Design review: a 71-residue minibinder against a DUF1697 domain-containing protein

The target is a DUF1697 domain-containing protein from Paracoccaceae.
Target sequence: MNHEPDTWIALIRAIGGSTHAKLSMADLRGACEARGFRGPRTVLATGNVVFRSAQPEAEIGDHLNGIMAAHGLTNAVFLRRPAELRQVLNANPFPEVATERPSRLLVMFLSQPPDPAADCLPTGYPGPERLRLVGREVFIDYPETIGQSKLTPARLERHFGQPGTARNWNSLGKILAACAPG
Starting binder: GPYRFSDMPPDMADDIMEQVKKRLARQGRPFDRESVLDALLEMAAERGREYLYFYRELKEHPRFLDDLIED

In silico complex, binder last:
Amino acid sequence: MNHEPDTWIALIRAIGGSTHAKLSMADLRGACEARGFRGPRTVLATGNVVFRSAQPEAEIGDHLNGIMAAHGLTNAVFLRRPAELRQVLNANPFPEVATERPSRLLVMFLSQPPDPAADCLPTGYPGPERLRLVGREVFIDYPETIGQSKLTPARLERHFGQPGTARNWNSLGKILAACAPG
Amino acid sequence: GPYRFSDMPPDMADDIMEQVKKRLARQGRPFDRESVLDALLEMAAERGREYLYFYRELKEHPRFLDDLIED
């Protein structure tokens, strides 16, 4: 298990005001350091952490869950490698959305690839959104504002049968940039 | 659509704050707690209810607002 520390991206689900009351971004960075993660950096105020660790993914996940629990939180945490995130960005099936309205292009990160039959909008959902499943990530084009859409994270989670966490295209670009060595 | 901020993707907060920052800069207004809250109410009237939900979230959780301004 001893090799050079790898760069990891932690995406914390459902960060908001009540989460910040229990765990600020400064608290999160300090807790990461206390768990032995090297050089933790938060990207934005919404639960994106970039850090280095030589530990296996399962142990990293246990530490992050432990940080949440130590602060009275149960927020799910999703782990990715920079190469995985780069592949997600390269696989984007909606490149015009990324160019013209990137804040309305979401990627939902899942723990496991869902049933391929779920590569569609939920049954009976009449809305204008477009959805494309690629591995364990879901791309969603929101042609209207996300805040007024009925295709909510909760509805997507029910459709895919698992929790997920979503980020818009602009946020993903900032997260990946933070992974660069220079 | 979402009924609360918690029903929205979390990075929507950062996107909305960038929009607020640009609006305030164009208007010659400071990027501070009071101006951000005022701008959110203006944008709720102009654009939609997600700005009102975010306004309510920040009023209830001033520490979240402070972190977003400092970011």
All structures and binding outcomes below are computational estimates from predicted interfaces; none has been measured.

Round 1 makes one substitution in the starting design, Asp15→Gly in helix 1. The variant is predicted to behave as an improved binder, so Gly15 enters the template. Asp15 only grazed the target's Ser103 and Asn168, and Gly15 keeps just a light touch on Asn168. Nearby, the binder's Glu18 gains hydrogen bonds to the target's Asn168 and Asn170, and Asp14 gains one to Ser171. Perhaps little was lost with a side chain that did so little, though the contacts don't show why the neighbors improve.

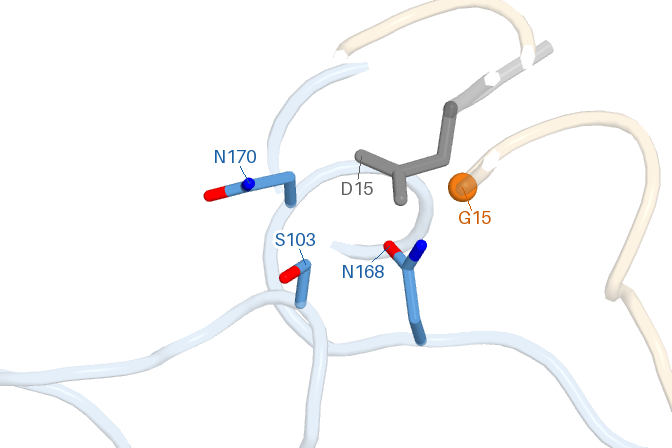
Asp15→Gly, with the old side chain in gray, the new residue in orange and the target's Ser103, Asn168 and Asn170 in blue. These views use one predicted model apiece and draw its polar contacts as dashes; the discussion ignores those that don't recur across predictions.

Round 2 tests Leu68→Met in helix 4. The variant is predicted to bind on par with the template, which stays as it was. Leu68 rests against the target's Ala45, and Met68 does the same. Both side chains are hydrophobic and similar in size, which may be why the swap matters so little, even though Asp14 and Asp71 each lose a hydrogen bond elsewhere.

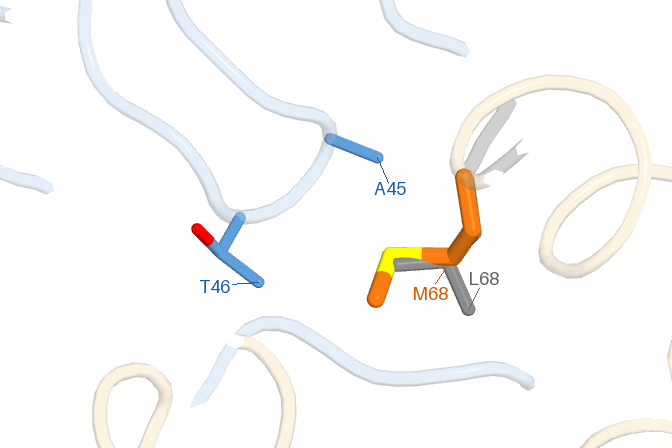
Leu68→Met beside the target's Ala45 and Thr46.

Round 3 pairs Glu18→Leu in helix 1 with Leu68→Gln in helix 4. With both in place, the predicted affinity falls steeply, and neither is kept. In the template, Glu18 hydrogen-bonds to the target's Asn168 and Asn170, while Leu68 sits against Ala45. The model places neither replacement reliably, so there are no new contacts to read. Leucine cannot form the side-chain hydrogen bonds that Glu18 made, a likely part of the loss, but the pair doesn't separate the two effects.

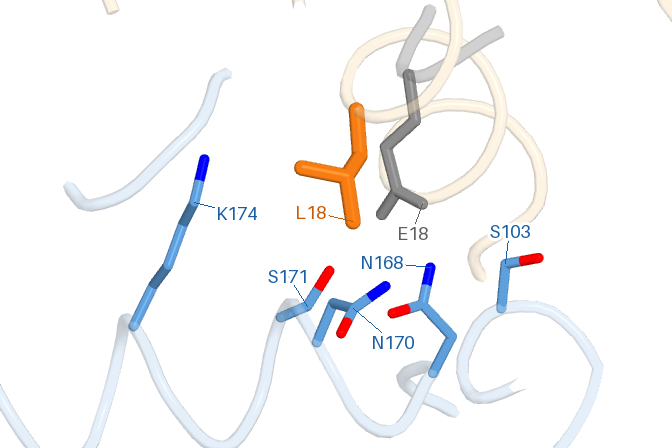
Glu18→Leu near the target's Ser103, Asn168, Asn170, Ser171 and Lys174.

Round 4 combines two helix 1 substitutions, Pro10→Ile and Glu18→Gln. The double variant is predicted to behave as a compromised binder, and the template is unchanged. Pro10 lies against the target's Ala166; Ile10 leans on Ala14 and Ile15 instead. Gln18 holds its hydrogen bond to Asn170 but loses the one to Asn168. That lost bond may contribute, since glutamine is polar but lacks glutamate's charge. The shift at position 10 could matter as well.

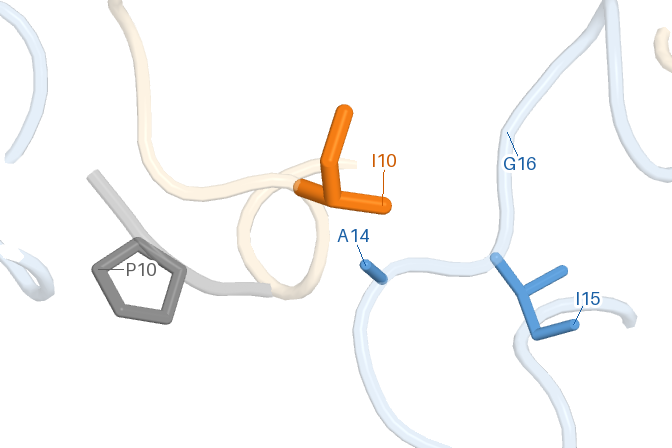
Pro10→Ile beside the target's Ala14, Ile15 and Gly16, with the old binder laid onto the new pose.

Round 5 joins Pro10→Leu in helix 1 to Leu68→Lys in helix 4. This variant is predicted to bind far more weakly than the template, which again stays put. Leu10 gives up the target's Ala166 for Ile15, and Lys68 still lies along Ala45. One plausible cost is a charged side chain set against a small hydrophobic residue, but the share owed to each substitution is unknown.

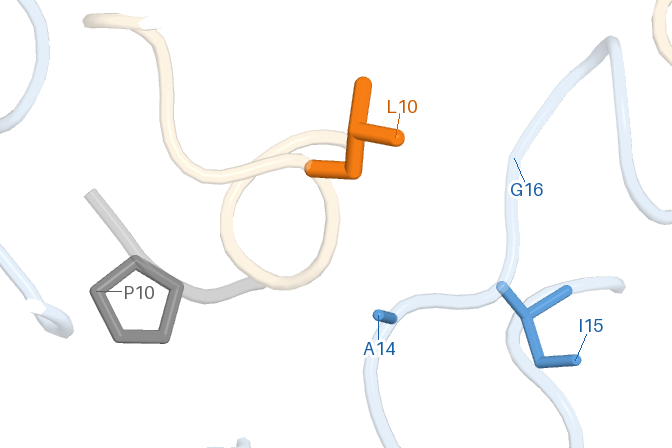
Pro10→Leu beside the target's Ala14, Ile15 and Gly16, with the old binder laid onto the new pose.

Round 6 changes two loop residues, Met8→His before helix 1 and His61→Phe before helix 4. With both, the predicted affinity rises, and both are carried forward. Met8 had covered the target's Gly147, whereas His8 makes only light contact around Ile146, Gly147 and Pro153. Phe61 gives up His61's hydrogen bond to the backbone of Gly17 but still covers Gly17 and Ser18. An aromatic, less polar ring may suit those small residues. Glu50 also gains a hydrogen bond to Gln148, and the gain can't be assigned to either substitution alone.

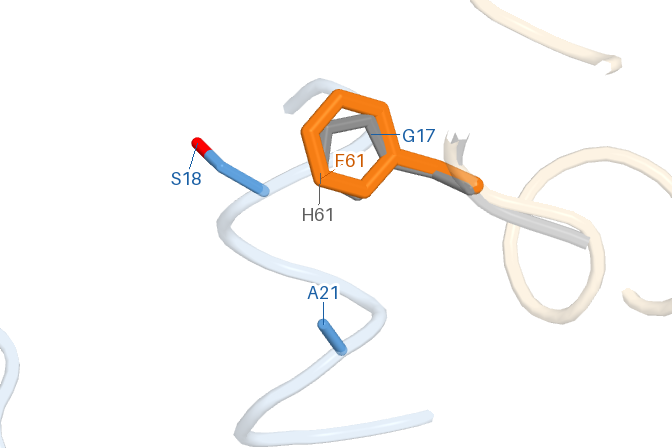
His61→Phe over the target's Gly17, Ser18 and Ala21.

Round 7 pairs Asp7→Lys in the first loop with Glu18→Tyr in helix 1. The variant is predicted to behave as a compromised binder, so the template keeps Asp7 and Glu18. Asp7 had only slight contact with the target's Thr152 and Pro153, and Lys7 has none that lasts. Tyr18 lies against Ser103 and Asn170 but loses Glu18's hydrogen bonds to Asn168 and Asn170. The new aromatic surface apparently doesn't make up for them, though Lys7 may also play a part.

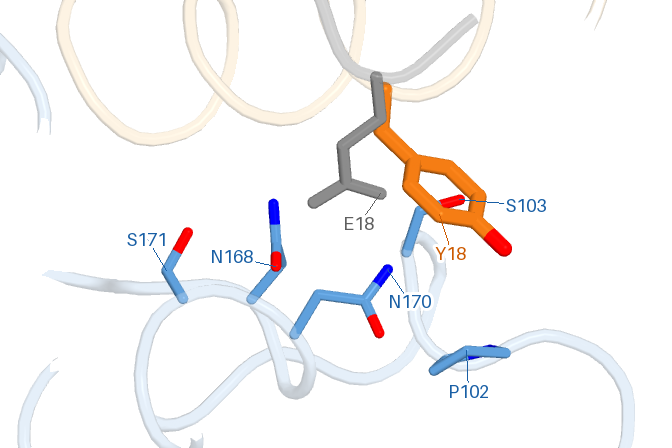
Glu18→Tyr near the target's Pro102, Ser103, Asn168, Asn170 and Ser171.

Round 8 replaces two aromatic residues, with Phe61→Leu in the loop and Phe64→Ile in helix 4. This variant is predicted to show much weaker binding than the template, which is retained. Phe61 covers the target's Gly17 and Ser18, while Phe64 covers Gly16, Gly17 and His20. Neither new side chain has a dependable modelled position. Losing both aromatic rings is a reasonable suspect, but the round can't say which one matters more.

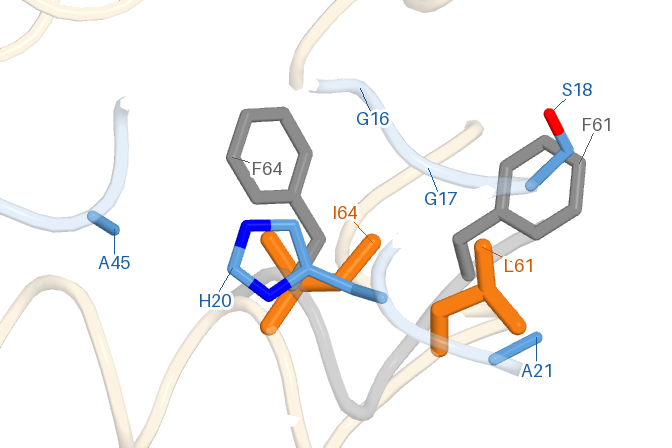
Phe61→Leu and Phe64→Ile around the target's Gly16, Gly17, Ser18, His20, Ala21 and Ala45.

Round 9 makes a single substitution in helix 1, Glu18→His. With it, the predicted affinity drops sharply, and Glu18 stays. This is a clean test of the position: the hydrogen bonds to the target's Asn168 and Asn170 vanish, and His18 finds no lasting contact of its own. Histidine's different size and charge probably leave it unable to replace glutamate here. Glu50 also loses contacts with Thr145 and Gln148.

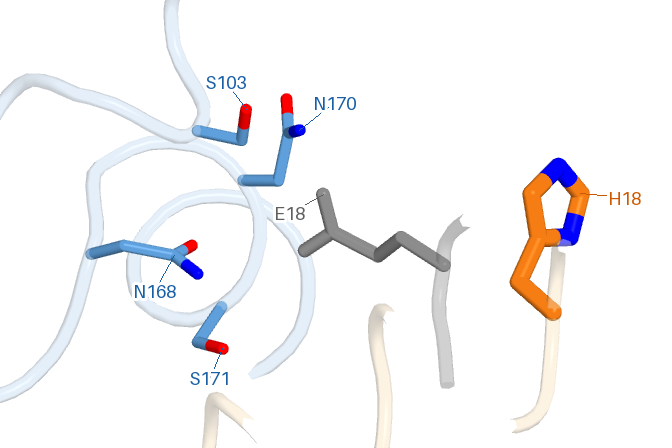
Glu18→His near the target's Ser103, Asn168, Asn170 and Ser171.

Round 10 combines Pro10→Glu in helix 1 with Phe64→Tyr in helix 4. The variant is predicted to behave as an improved binder, and both residues join the template. Pro10 had touched the target's Ala14 and Thr46. Glu10 reaches Arg13, Thr46 and Arg167, with hydrogen bonds to Thr165 and the backbone of Ala14. Its negative charge plausibly suits a site with two arginines. His8 now hydrogen-bonds to Arg13 too. Tyr64 keeps Phe64's contacts with Gly16, Gly17 and His20, so its own contribution is unclear.

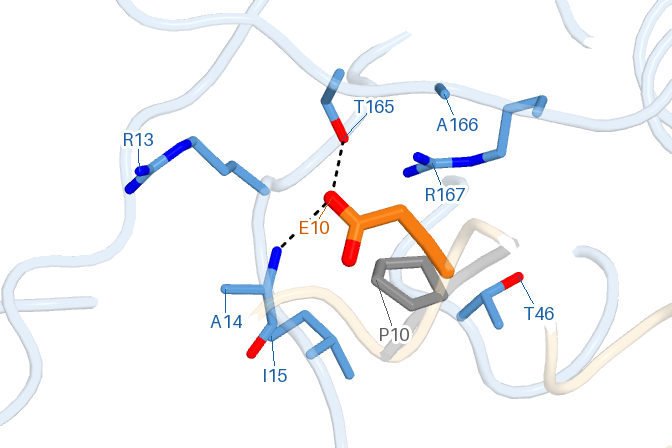
Pro10→Glu among the target's Arg13, Ala14, Ile15, Thr46, Thr165, Ala166 and Arg167.

Round 11 tries Glu10→Asp in helix 1 together with Tyr64→Phe in helix 4. This variant is predicted to bind far more weakly than the template, which keeps Glu10 and Tyr64. Asp10 retains both hydrogen bonds and forms a salt bridge with the target's Arg167, but it no longer touches Thr46, and His8 loses Arg13. Phe64 covers the same residues as Tyr64. Aspartate's shorter side chain may be at fault, but two residues changed at once.

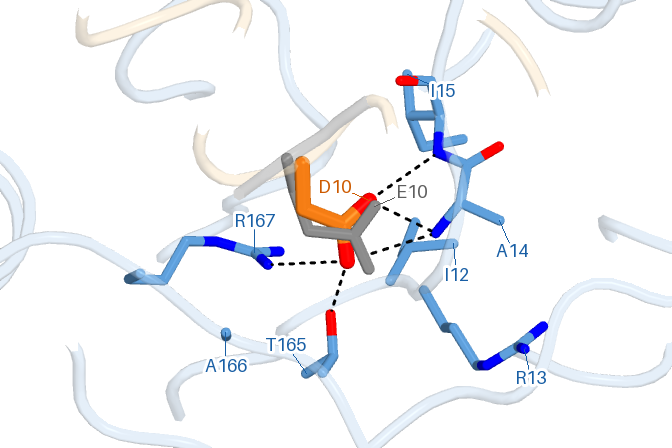
Glu10→Asp among the target's Ile12, Arg13, Ala14, Ile15, Thr165, Ala166 and Arg167.

Round 12 places two arginines, Glu18→Arg in helix 1 and Glu50→Arg in helix 3. With both, the predicted affinity falls heavily, and the template is unchanged. Glu18 hydrogen-bonds to the target's Asn170; Arg18 only lies against it, with its positive charge close to Lys174. Arg50 trades contact with Gly147 for a hydrogen bond to Thr145. Repulsion between like charges near Lys174 is a likely contributor, though Arg50 can't be cleared.

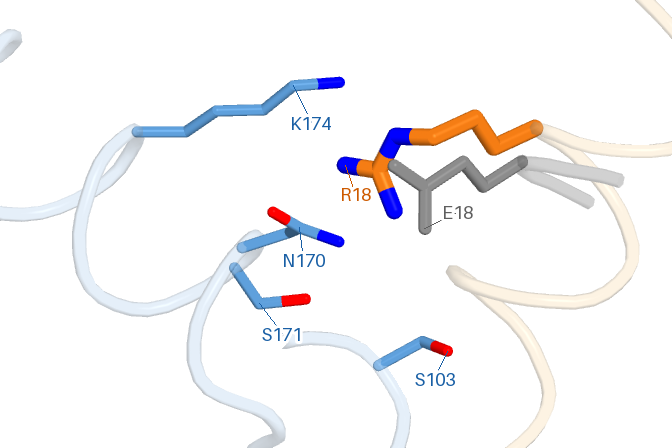
Glu18→Arg near the target's Ser103, Asn170, Ser171 and Lys174.

Round 13 pairs His8→Leu in the first loop with Gly15→Asn in helix 1. The variant is predicted to behave as a badly compromised binder, and neither substitution is kept. His8 hydrogen-bonds to the target's Arg13 and also touches Pro153; Leu8 rests on Gly147 instead. Asn15 makes only glancing contact with Asn168, much as Gly15 does. Leucine's inability to hydrogen-bond through its side chain may matter, but Pro9 also moves to a different set of target residues, and the two substitutions remain entangled.

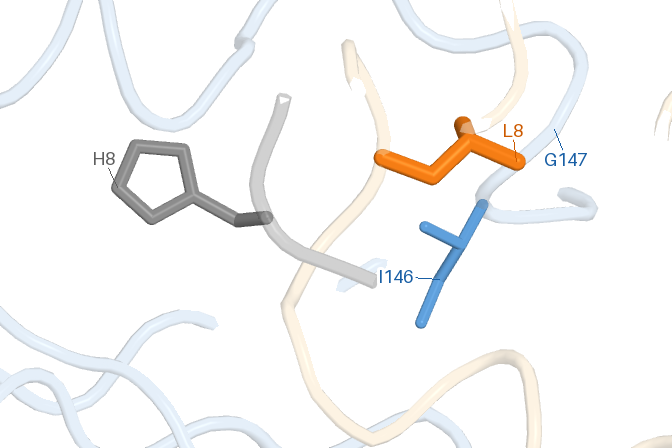
His8→Leu beside the target's Ile146 and Gly147, with the old binder laid onto the new pose.

Round 14 joins Pro9→Thr at the start of helix 1 to Phe61→Ile in the loop before helix 4. This variant is predicted to show much weaker binding than the template, which stands. Pro9 lies against the target's Ala14, Ile15 and Gly16, of which Thr9 only brushes the last two. Ile61 still covers Gly17 and reaches Ala21, but it leaves Ser18. The lost aromatic ring is one possible cause, the thinner contact at position 9 another.

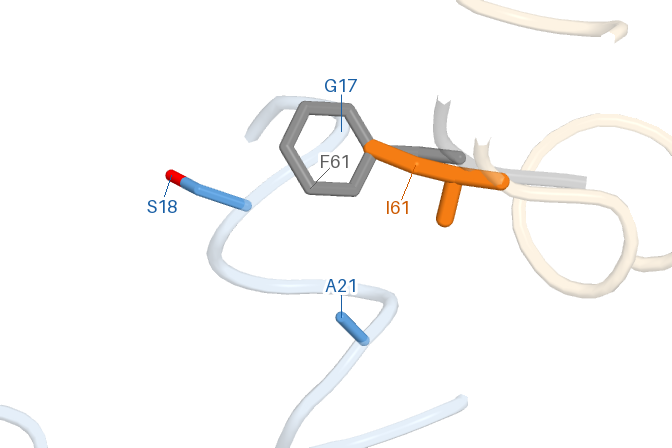
Phe61→Ile over the target's Gly17, Ser18 and Ala21.

Round 15 tests Glu57→Tyr alone, in helix 3. With it, the predicted affinity falls, and Glu57 remains. Tyr57 keeps the hydrogen bond to the backbone of the target's Gly17 and even adds contact with that residue. The losses lie elsewhere: Arg63 gives up its salt bridge with Asp27, and Asp67 its hydrogen bond to the backbone of Met25. Tyrosine's extra bulk may disturb the surroundings, though that is only an inference.

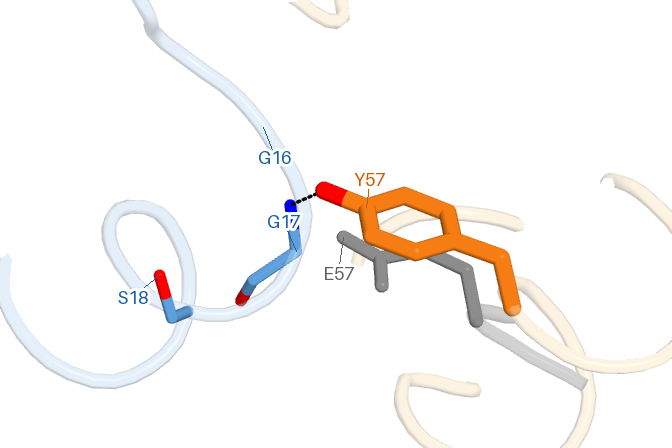
Glu57→Tyr beside the target's Gly16, Gly17 and Ser18.

Round 16 tests Glu50→His alone, also in helix 3. The variant is predicted to behave as a compromised binder, so Glu50 stays. Both side chains rest against the target's Gly147, and the one recorded loss is distant, Arg63's hydrogen bond to the backbone of Ala21. The contacts at position 50 don't explain the drop.

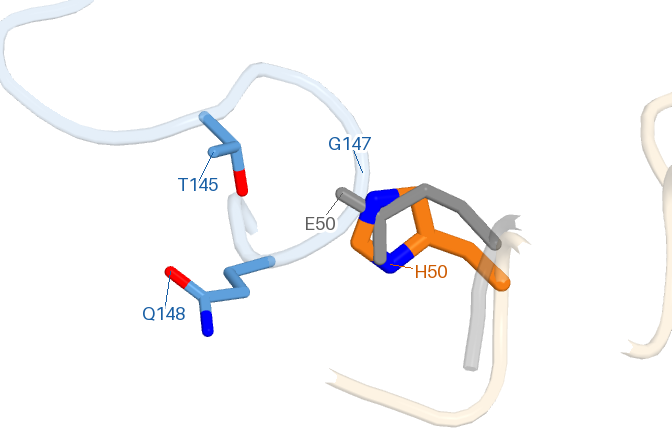
Glu50→His beside the target's Thr145, Gly147 and Gln148.

Round 17 returns to Glu10→Asp in helix 1, this time alone. This variant is predicted to bind far more weakly than the template, which keeps Glu10. Asp10 again has its hydrogen bonds to the target's Thr165 and the backbone of Ala14, plus a salt bridge with Arg167. It loses Thr46, however, and His8 loses both Arg13 and Pro153. Charge alone is evidently not enough in the model; the shorter side chain is the likely problem.

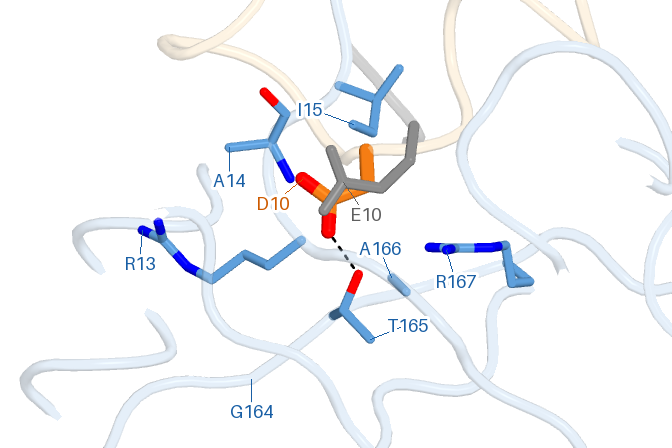
Glu10→Asp among the target's Arg13, Ala14, Ile15, Gly164, Thr165, Ala166 and Arg167.

The best design overall is therefore the template from round 10, carrying His8, Glu10, Gly15, Phe61 and Tyr64. It is predicted to bind far better than the starting design, with a confidently modelled interface.
Best design: GPYRFSDHPEDMADGIMEQVKKRLARQGRPFDRESVLDALLEMAAERGREYLYFYRELKEFPRYLDDLIED

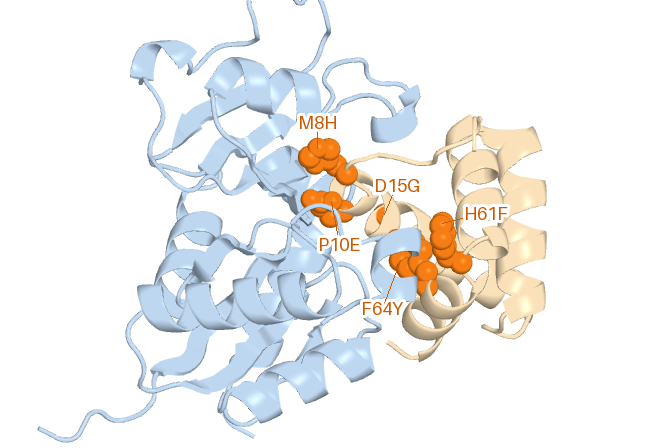
The whole complex, with the target in pale blue, the binder in pale orange and the side chains that differ from the starting design as orange spheres.

For this target, the predictions favor an acidic helix 1. Position 10 wants glutamate, near the target's Arg13 and Arg167: aspartate alone is far worse, and isoleucine and leucine fared poorly in pairs. Position 18 also wants glutamate, facing Asn168 and Asn170. Histidine alone costs a great deal there, and leucine, glutamine, tyrosine and arginine all appeared in losing pairs. Position 15 favors glycine over aspartate. Positions 61 and 64 seem to want aromatic rings over Gly16, Gly17, Ser18 and His20, since every variant with an aliphatic residue there lost, always alongside another change. In helix 3, Glu50 and Glu57 are best left alone. Position 68 accepts leucine or methionine against Ala45, while lysine and glutamine are doubtful. His8 and Pro9 look worth keeping, on evidence from paired changes only. Above all, the predictions warn against judging a substitution by its own contacts: Asp10 gains a salt bridge and Tyr57 gains a contact, yet both are predicted to weaken binding.